The target, a blue light sensor protein from Comamonadaceae: MSTPLSFFLYSSRLAPDCDPTEVGNIVKVAREFNASHGITGILVFDGERFTQYIEGPASEVDALVAKLPKDSRHTDFLQLNAGDDLEERRYATWSMGYSDVSLDELDIDLMATIDSDAALNLFTKAVAEIDRL

The starting design, an 89-residue minibinder: SIVEEVENFIKEVEQAIKEAYELLEEKGGILGPEIKELIENFKTLKKKFERVLEEFKKAKTEREIRIAERKLNVHQYVLAILQGEKNSL

Here is the predicted structure of the unmutated complex.
């Protein structure tokens, strides 16, 4: 009997009153937590906005999803897609993707206005070419 | 200046790559795959610092400068993480 896998895709904006130096700490804490809880995925930060895909055991994903909108370090939290029928992980680890002006394939505003499965497909395509750690 | 600061980070990454190659030669048997992955991660980080350097040079608005500063902060944190991994090998 396999443990069911869930996934969640969202966008948010770094809070206006959040110290820019806090972004590095956010990434470090998230990596350590996700590794210890069986959460894999990718976080993309473009200097203002976050887009994150997470996947893992349903109970762990659900717990994170309940906490993410309440984190004061970001605003404009928006669910883009979610599911509990993931057959296999898309990512081996949790990593951070870097976005810069030369890699402007991730259109968060578009993803927020289209069908949720289309948004997930757009995100997956965009991050396939992004550098990761 | 910020440009000089980023240039110094790039030099630090270059030195870390050199040290990682030396480590690969010294310990590359059992640890070879891990050290090679570390080298590739440092090379990726170098490219990211080079990109943000160009962003600072091209920035015309305060918004563009703040975006580049946020990216630089993330890159500095990743550098600290990778240096810790290197030193643990």
């Amino acid at each position: 009997m396999s443990t069911p896998l869930s996934f969640f895709l969202y966008s948010s904006r770094l809070a206006p009153d959040c110290d820019p130096t806090e972004v590095g700490n956010i990434v470090k804490v998230a990596r350590e937590f996700n590794a210890s809880h069986g959460i894999t995925g990718i976080l993309v930060f473009d200097g203002e906005r976050f887009t994150q895909y997470i996947e893992g055991p349903a109970s762990e994903v659900d717990a994170l999803v309940a906490k993410l909108p309440k984190d004061s370090r970001h605003t404009d939290f928006l669910q883009l897609n979610a599911g509990d029928d993931l057959e296999e992980r898309r990512y081996a680890t949790w990593s951070m993707g870097y976005s810069d002006v030369s890699l402007d394939e991730l259109d968060i505003d578009l993803m927020a206005t289209i069908d949720s499965d289309a948004a997930l497909n757009l995100f997956t395509k965009a991050v396939a070419e992004i550098d990761r750690l | 200046s910020i440009v000089e600061e980023v240039e110094n980070f790039i030099k630090e990454v270059e030195q870390a790559i050199k040290e990682a190659y030396e480590l690969l030669e010294e310990k590359g048997g059992i640890l070879g795959p891990e050290i090679k992955e570390l080298i590739e991660n440092f090379k990726t980080l170098k490219k990211k610092f080079e990109r943000v350097l160009e962003e600072f040079k091209k920035a015309k608005t305060e918004r563009e400068i703040r975006i580049a500063e946020r990216k630089l902060n993330v890159h500095q944190y990743v550098l600290a993480i990778l240096q810790g991994e290197k030193n643990s090998l």

The site on the target combined a helix running from Pro20 to Arg31, the strand residues Phe45, Met96 and Tyr98, and loops bearing Asp46, Glu48, Asp131 and Leu133. The binder faced it with its second and third helices. All structures and changes in binding described here were computed by a model, not measured.

The first variant was N41Y+E55R+R70F+I81Q. Binder Asn41 had touched target Leu133, Glu55 had sat near the like-charged target Asp100, and Ile81 had grazed target Arg31. Binder Arg70 had lain against target Leu14 and Phe45 and hydrogen-bonded to the Gly47 backbone. Predicted affinity fell below that of the start. The model could not place this variant reliably, so no contacts explained the loss.

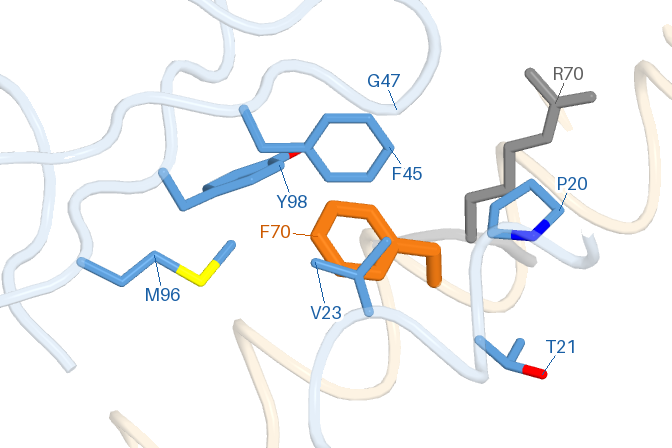
R70F, with the old side chain gray, the new one orange, and target residues including Pro20, Val23 and Phe45 blue. These views use one predicted model apiece and draw its polar contacts as dashes; the text counts only contacts that most of the models share.

N41D+K48F+R70A+N73S was also made from the start. Besides altering positions 41 and 70, it replaced binder Lys48, which had rested on target Tyr98 and Asp131, and binder Asn73, which had hydrogen-bonded to the backbone of target Thr21. Predicted affinity rose sharply, and this became the running best. Binder Asp41 stayed on target Leu133, while Phe48 extended its reach to target Arg132 and Leu133. Binder Ala70 fitted against target Pro20, Val23 and Phe45, and Ser73 hydrogen-bonded to the target backbone at Pro20 and Gly24. The unchanged binder Arg66 gained backbone hydrogen bonds to target Ala15, Pro16 and Cys18. Smaller side chains may have let the third helix settle closer, although no single mutation could be credited.

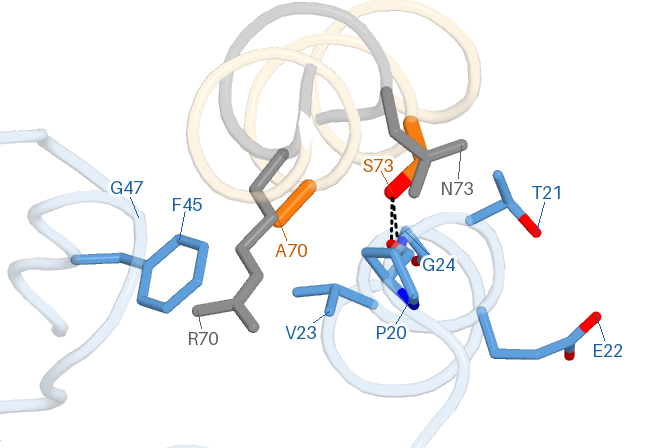
R70A+N73S beside target Pro20, Thr21, Val23, Gly24 and Phe45.

T44R replaced a binder threonine that had touched target Leu133. Predicted affinity hardly moved, and the mutation was left behind. The arginine lay against target Asp131 without forming a salt bridge, apparently trading one contact for a comparable one.

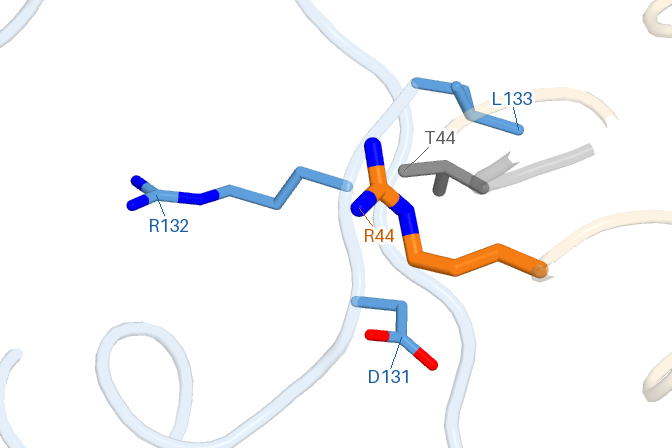
T44R with target Asp131, Arg132 and Leu133.

In F48A+R51N+R63E+K71Q, binder Phe48 had spanned target Tyr98 and Asp131 through Leu133. Binder Arg51 and Arg63 had formed salt bridges with target Asp131 and Glu48, respectively, and Lys71 had touched target Asp46 and Gly47. The variant scored about level with the running best, which stayed. Both bridges vanished and binder Ala48 reached only target Tyr98, but Asn51 and Gln71 hydrogen-bonded to the target backbone at Asp100 and Asp46. Gains may have offset losses.

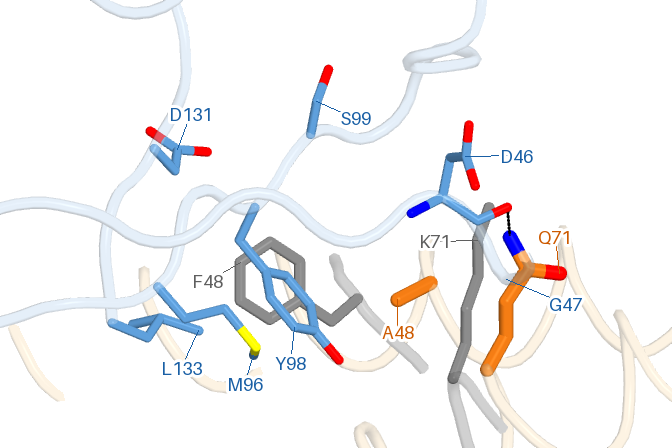
F48A+K71Q with target Asp46, Gly47, Tyr98, Asp131 and Leu133.

F48E+R63E+I67K+A70R again altered binder Phe48 and Arg63, along with Ile67, which had rested on target Gly47 and Glu48, and Ala70, which had faced target Pro20, Val23 and Phe45. It scored far below the running best and gave no dependable pose. Placing charges against largely nonpolar surfaces and restoring bulk at position 70 were plausible causes.

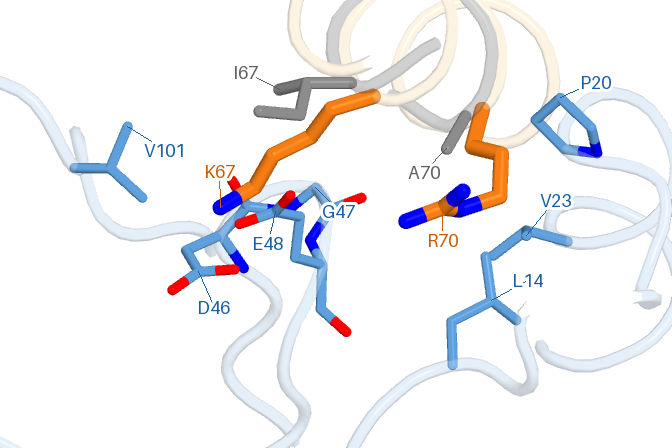
I67K+A70R laid onto the earlier design's pose, near target Pro20, Val23, Gly47 and Glu48.

I81Y changed the binder isoleucine that had only brushed target Arg31. Predicted affinity increased, and the mutation was carried forward. Tyr81 packed against that arginine, probably because its longer, flat side chain could reach across the gap, and aromatic rings pair well with arginine.

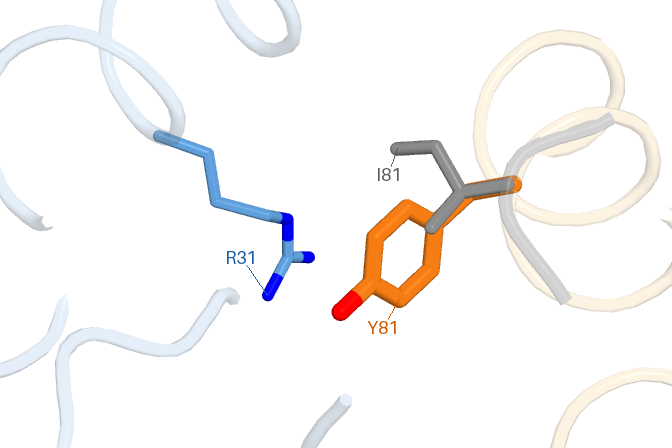
I81Y beside target Arg31.

L45K put a lysine where binder Leu45 had met target Leu133. Predicted affinity decreased steeply. The lysine found no lasting partner, binder Asp41 and Thr44 also lost target Leu133, and binder Lys71 lost target Asp46. The leucine seemed to anchor a nonpolar seat for the target's terminal residue, which a charge disrupted.

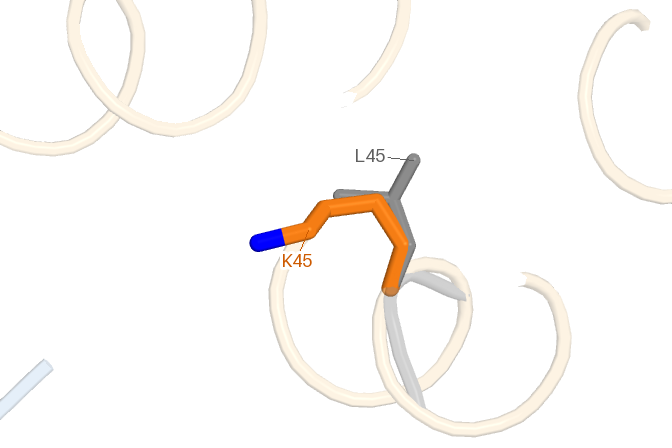
L45K, with the old binder laid onto the new pose and no target residue near enough to draw.

Binder His75 had leaned on target Tyr98 before the mutation H75I. This variant scored much like the running best and was not adopted. Ile75 made no consistent contact, but binder Lys71 gained a backbone hydrogen bond to target Ser99 and binder Val74 reached target Phe45, perhaps compensating.

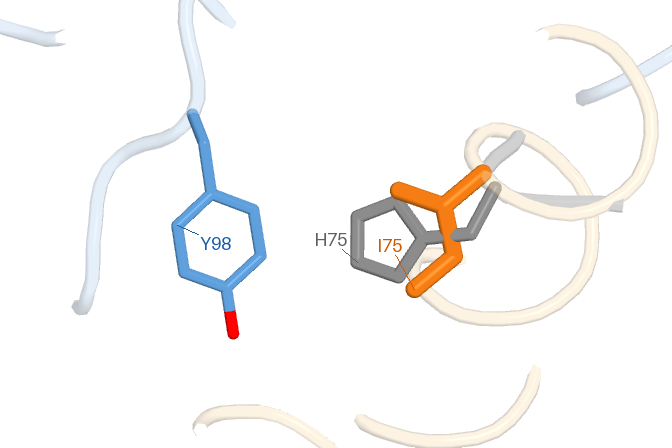
H75I beside target Tyr98.

K71M removed the charge from a binder side chain lying along target Asp46, Gly47 and Tyr98. Predicted affinity held steady, so lysine stayed. Methionine touched target Phe45, Gly47 and Tyr98, while binder Arg51 lost a salt bridge to target Asp100 and binder Val74 lost target Val27. The new nonpolar contact may only have balanced these losses.

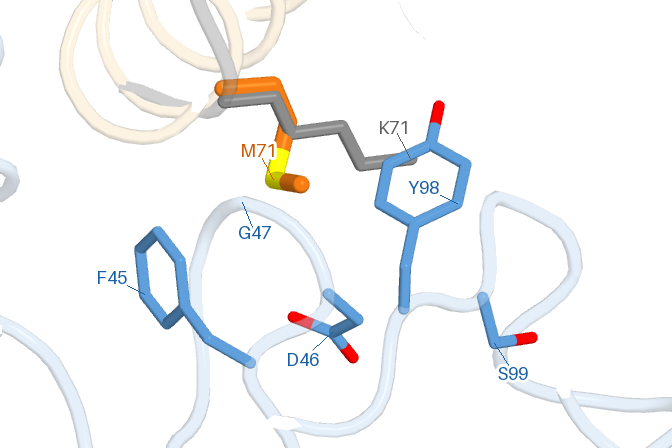
K71M among target Phe45, Asp46, Gly47 and Tyr98.

E69Y replaced a binder glutamate resting on target Pro20. The score was essentially unchanged, as was the running best. Tyrosine covered target Thr21 as well, but extra contact at this edge apparently added little.

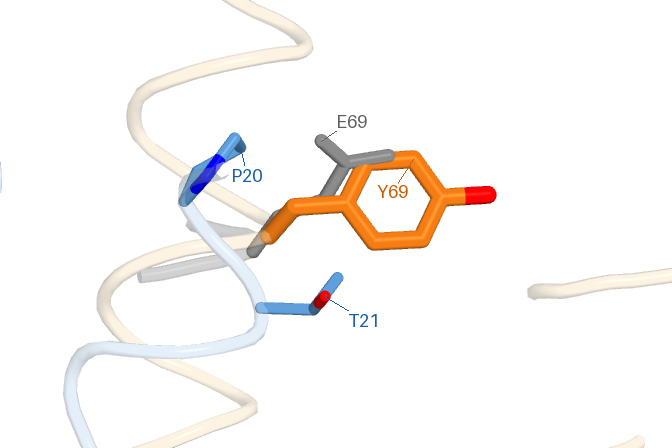
E69Y with target Pro20 and Thr21.

L45F offered target Leu133 an aromatic ring in place of binder Leu45. The mutation was expected to reduce affinity. The ring still touched that leucine, but binder Asp41 and Thr44 no longer did, and binder Lys47 lost its salt bridge to target Asp131. Together with L45K, this suggested that the position needed leucine's shape as well as its nonpolar character.

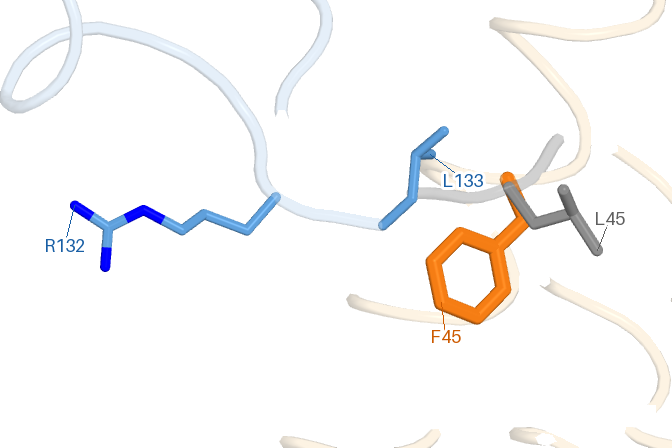
L45F beside target Arg132 and Leu133.

L45Q+R63G+S73D+Y77L changed the binder's partners for target Leu133 and Glu48, plus two residues facing the target helix. Binder Ser73 had hydrogen-bonded to its backbone at Thr21 and Gly24, while binder Tyr77 had covered target Gly24, Val27 and Lys28 and hydrogen-bonded to Arg31. Predicted affinity fell heavily, and no trustworthy pose emerged. Losing Leu45 could have contributed, as could an aspartate near backbone carbonyls or the missing tyrosine ring.

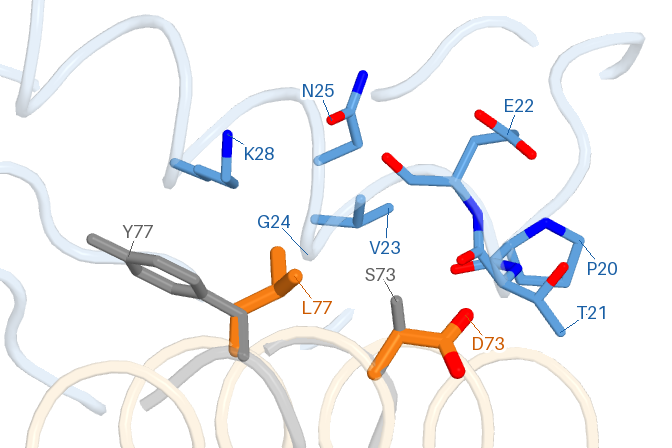
S73D+Y77L laid onto the earlier design's pose, against target Thr21, Gly24 and Lys28.

D41N returned binder Asp41, which had touched target Leu133, to its starting identity. It made no appreciable difference to predicted affinity, and aspartate was retained. Asparagine kept the same contact, suggesting that charge mattered little there.

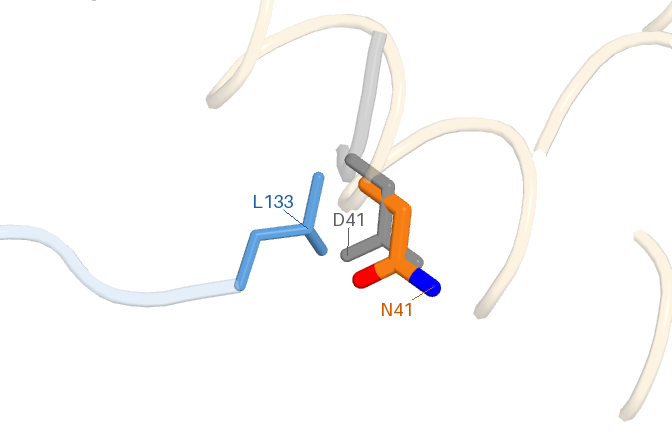
D41N beside target Leu133.

K71T shortened the binder side chain that had run past target Asp46, Gly47 and Tyr98. By the score it was comparable to the running best and did not displace it. Threonine kept only target Tyr98, while binder Val74 picked up target Phe45. As with methionine, the lysine's charge appeared dispensable.

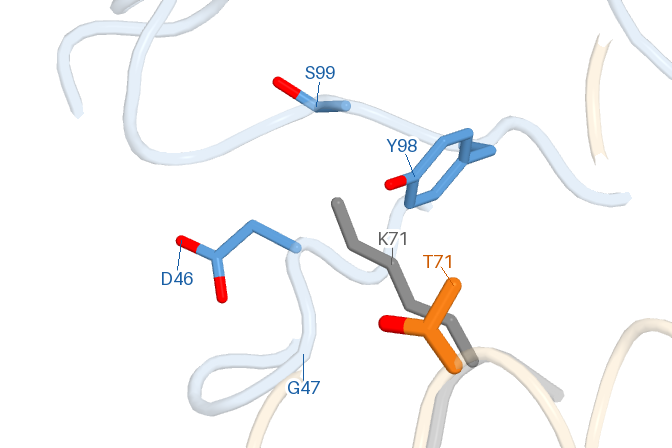
K71T with target Asp46, Gly47, Tyr98 and Ser99.

R63E, now made alone, reversed the charge of the binder arginine paired with target Glu48. Predicted affinity remained about the same, and arginine was kept. The glutamate sat near its like-charged neighbor, and binder Arg51 lost its bridge to target Asp100. The contacts did not explain this tolerance, though surrounding water may have screened the charges.

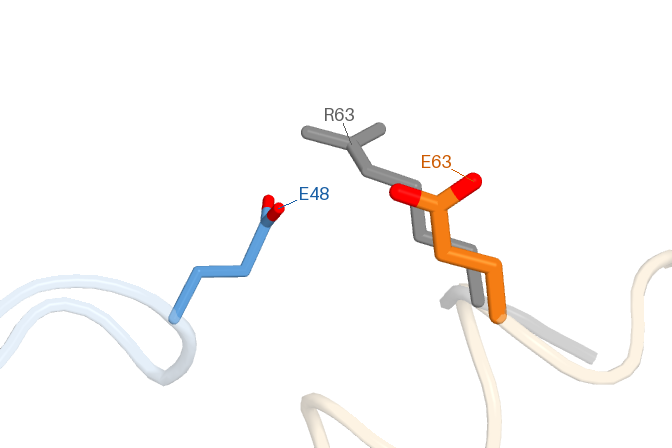
R63E beside target Glu48.

V78L lengthened a binder valine that had touched target Leu133. The variant scored above the running best and replaced it. Leu78 reached both target Met96 and Leu133, and binder His75 gained a hydrogen bond to target Tyr98, although binder Arg51 lost target Asp100. The extra carbon probably filled nonpolar space that valine had left open.

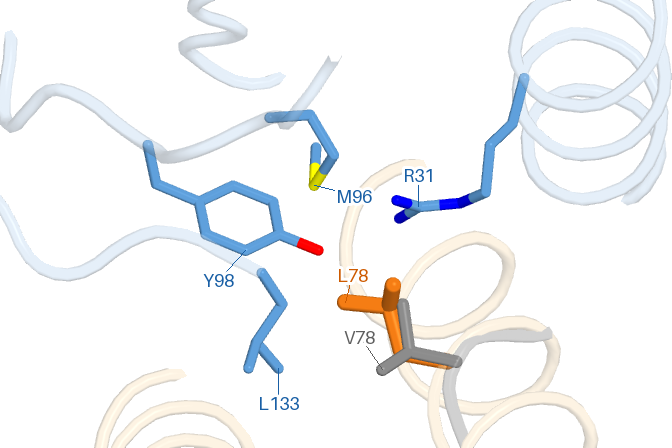
V78L among target Arg31, Met96, Tyr98 and Leu133.

D41M+K47N+V74Y+H75V involved both interface helices. Binder Asp41 had touched target Leu133, Lys47 had paired with target Asp131, and His75 had hydrogen-bonded to target Tyr98. Binder Val74 had nestled among target Val23, Val27, Phe45, Met96 and Tyr98. The variant was inferior by the score. Binder Tyr74 kept those neighbors and added backbone hydrogen bonds to target Leu43 and Gly97, and Met41 still met target Leu133. However, Val75 could not hydrogen-bond to target Tyr98, and binder positions 47 and 51 both lost their bridges to target Asp131. These losses, or crowding by the tyrosine, may have outweighed the gains.

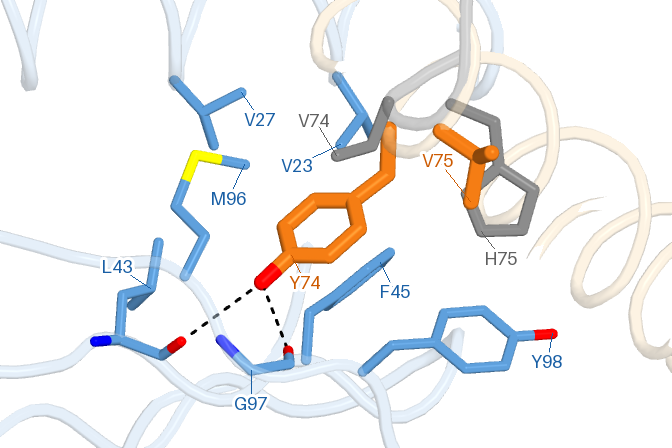
V74Y+H75V among target Val23, Val27, Leu43, Phe45, Met96, Gly97 and Tyr98.

The best design overall carried N41D+K48F+R70A+N73S+V78L+I81Y. It scored far above the start, and its interface was predicted with confidence.

Its sequence: SIVEEVENFIKEVEQAIKEAYELLEEKGGILGPEIKELIEDFKTLKKFFERVLEEFKKAKTEREIRIAEAKLSVHQYLLAYLQGEKNSL

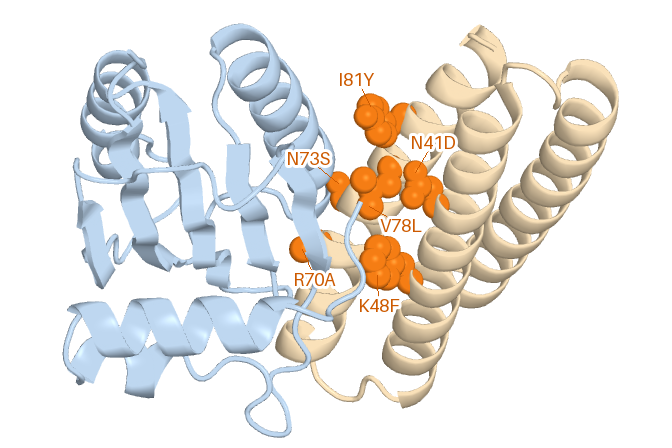
The final complex, with the target pale blue, the binder pale orange and side chains that differ from the start as orange spheres.

The predictions favored a binder with closely fitted nonpolar side chains. Single mutations gave the clearest support to leucine at 45 against target Leu133, leucine at 78 between target Met96 and Leu133, and tyrosine at 81 against target Arg31. Small residues at 70 and 73 with phenylalanine at 48 were favored as a group, though alanine at 48 was tolerated in one combination. In the best model, binder Val74 occupied the nonpolar center, Tyr77 lay along the target helix, Arg66 held the target's loop backbone, and Lys47 and Arg51 paired with target Asp131, but none of these was tested alone.

Binder positions 41, 44, 63, 69, 71 and 75 accepted the single mutations tried with little predicted effect. The predictions argued against a charge or an aromatic ring at 45 and, less certainly because the evidence came from combinations, against bulk at 70 or 74, acidic residues at 48 or 73, and the loss of Tyr77.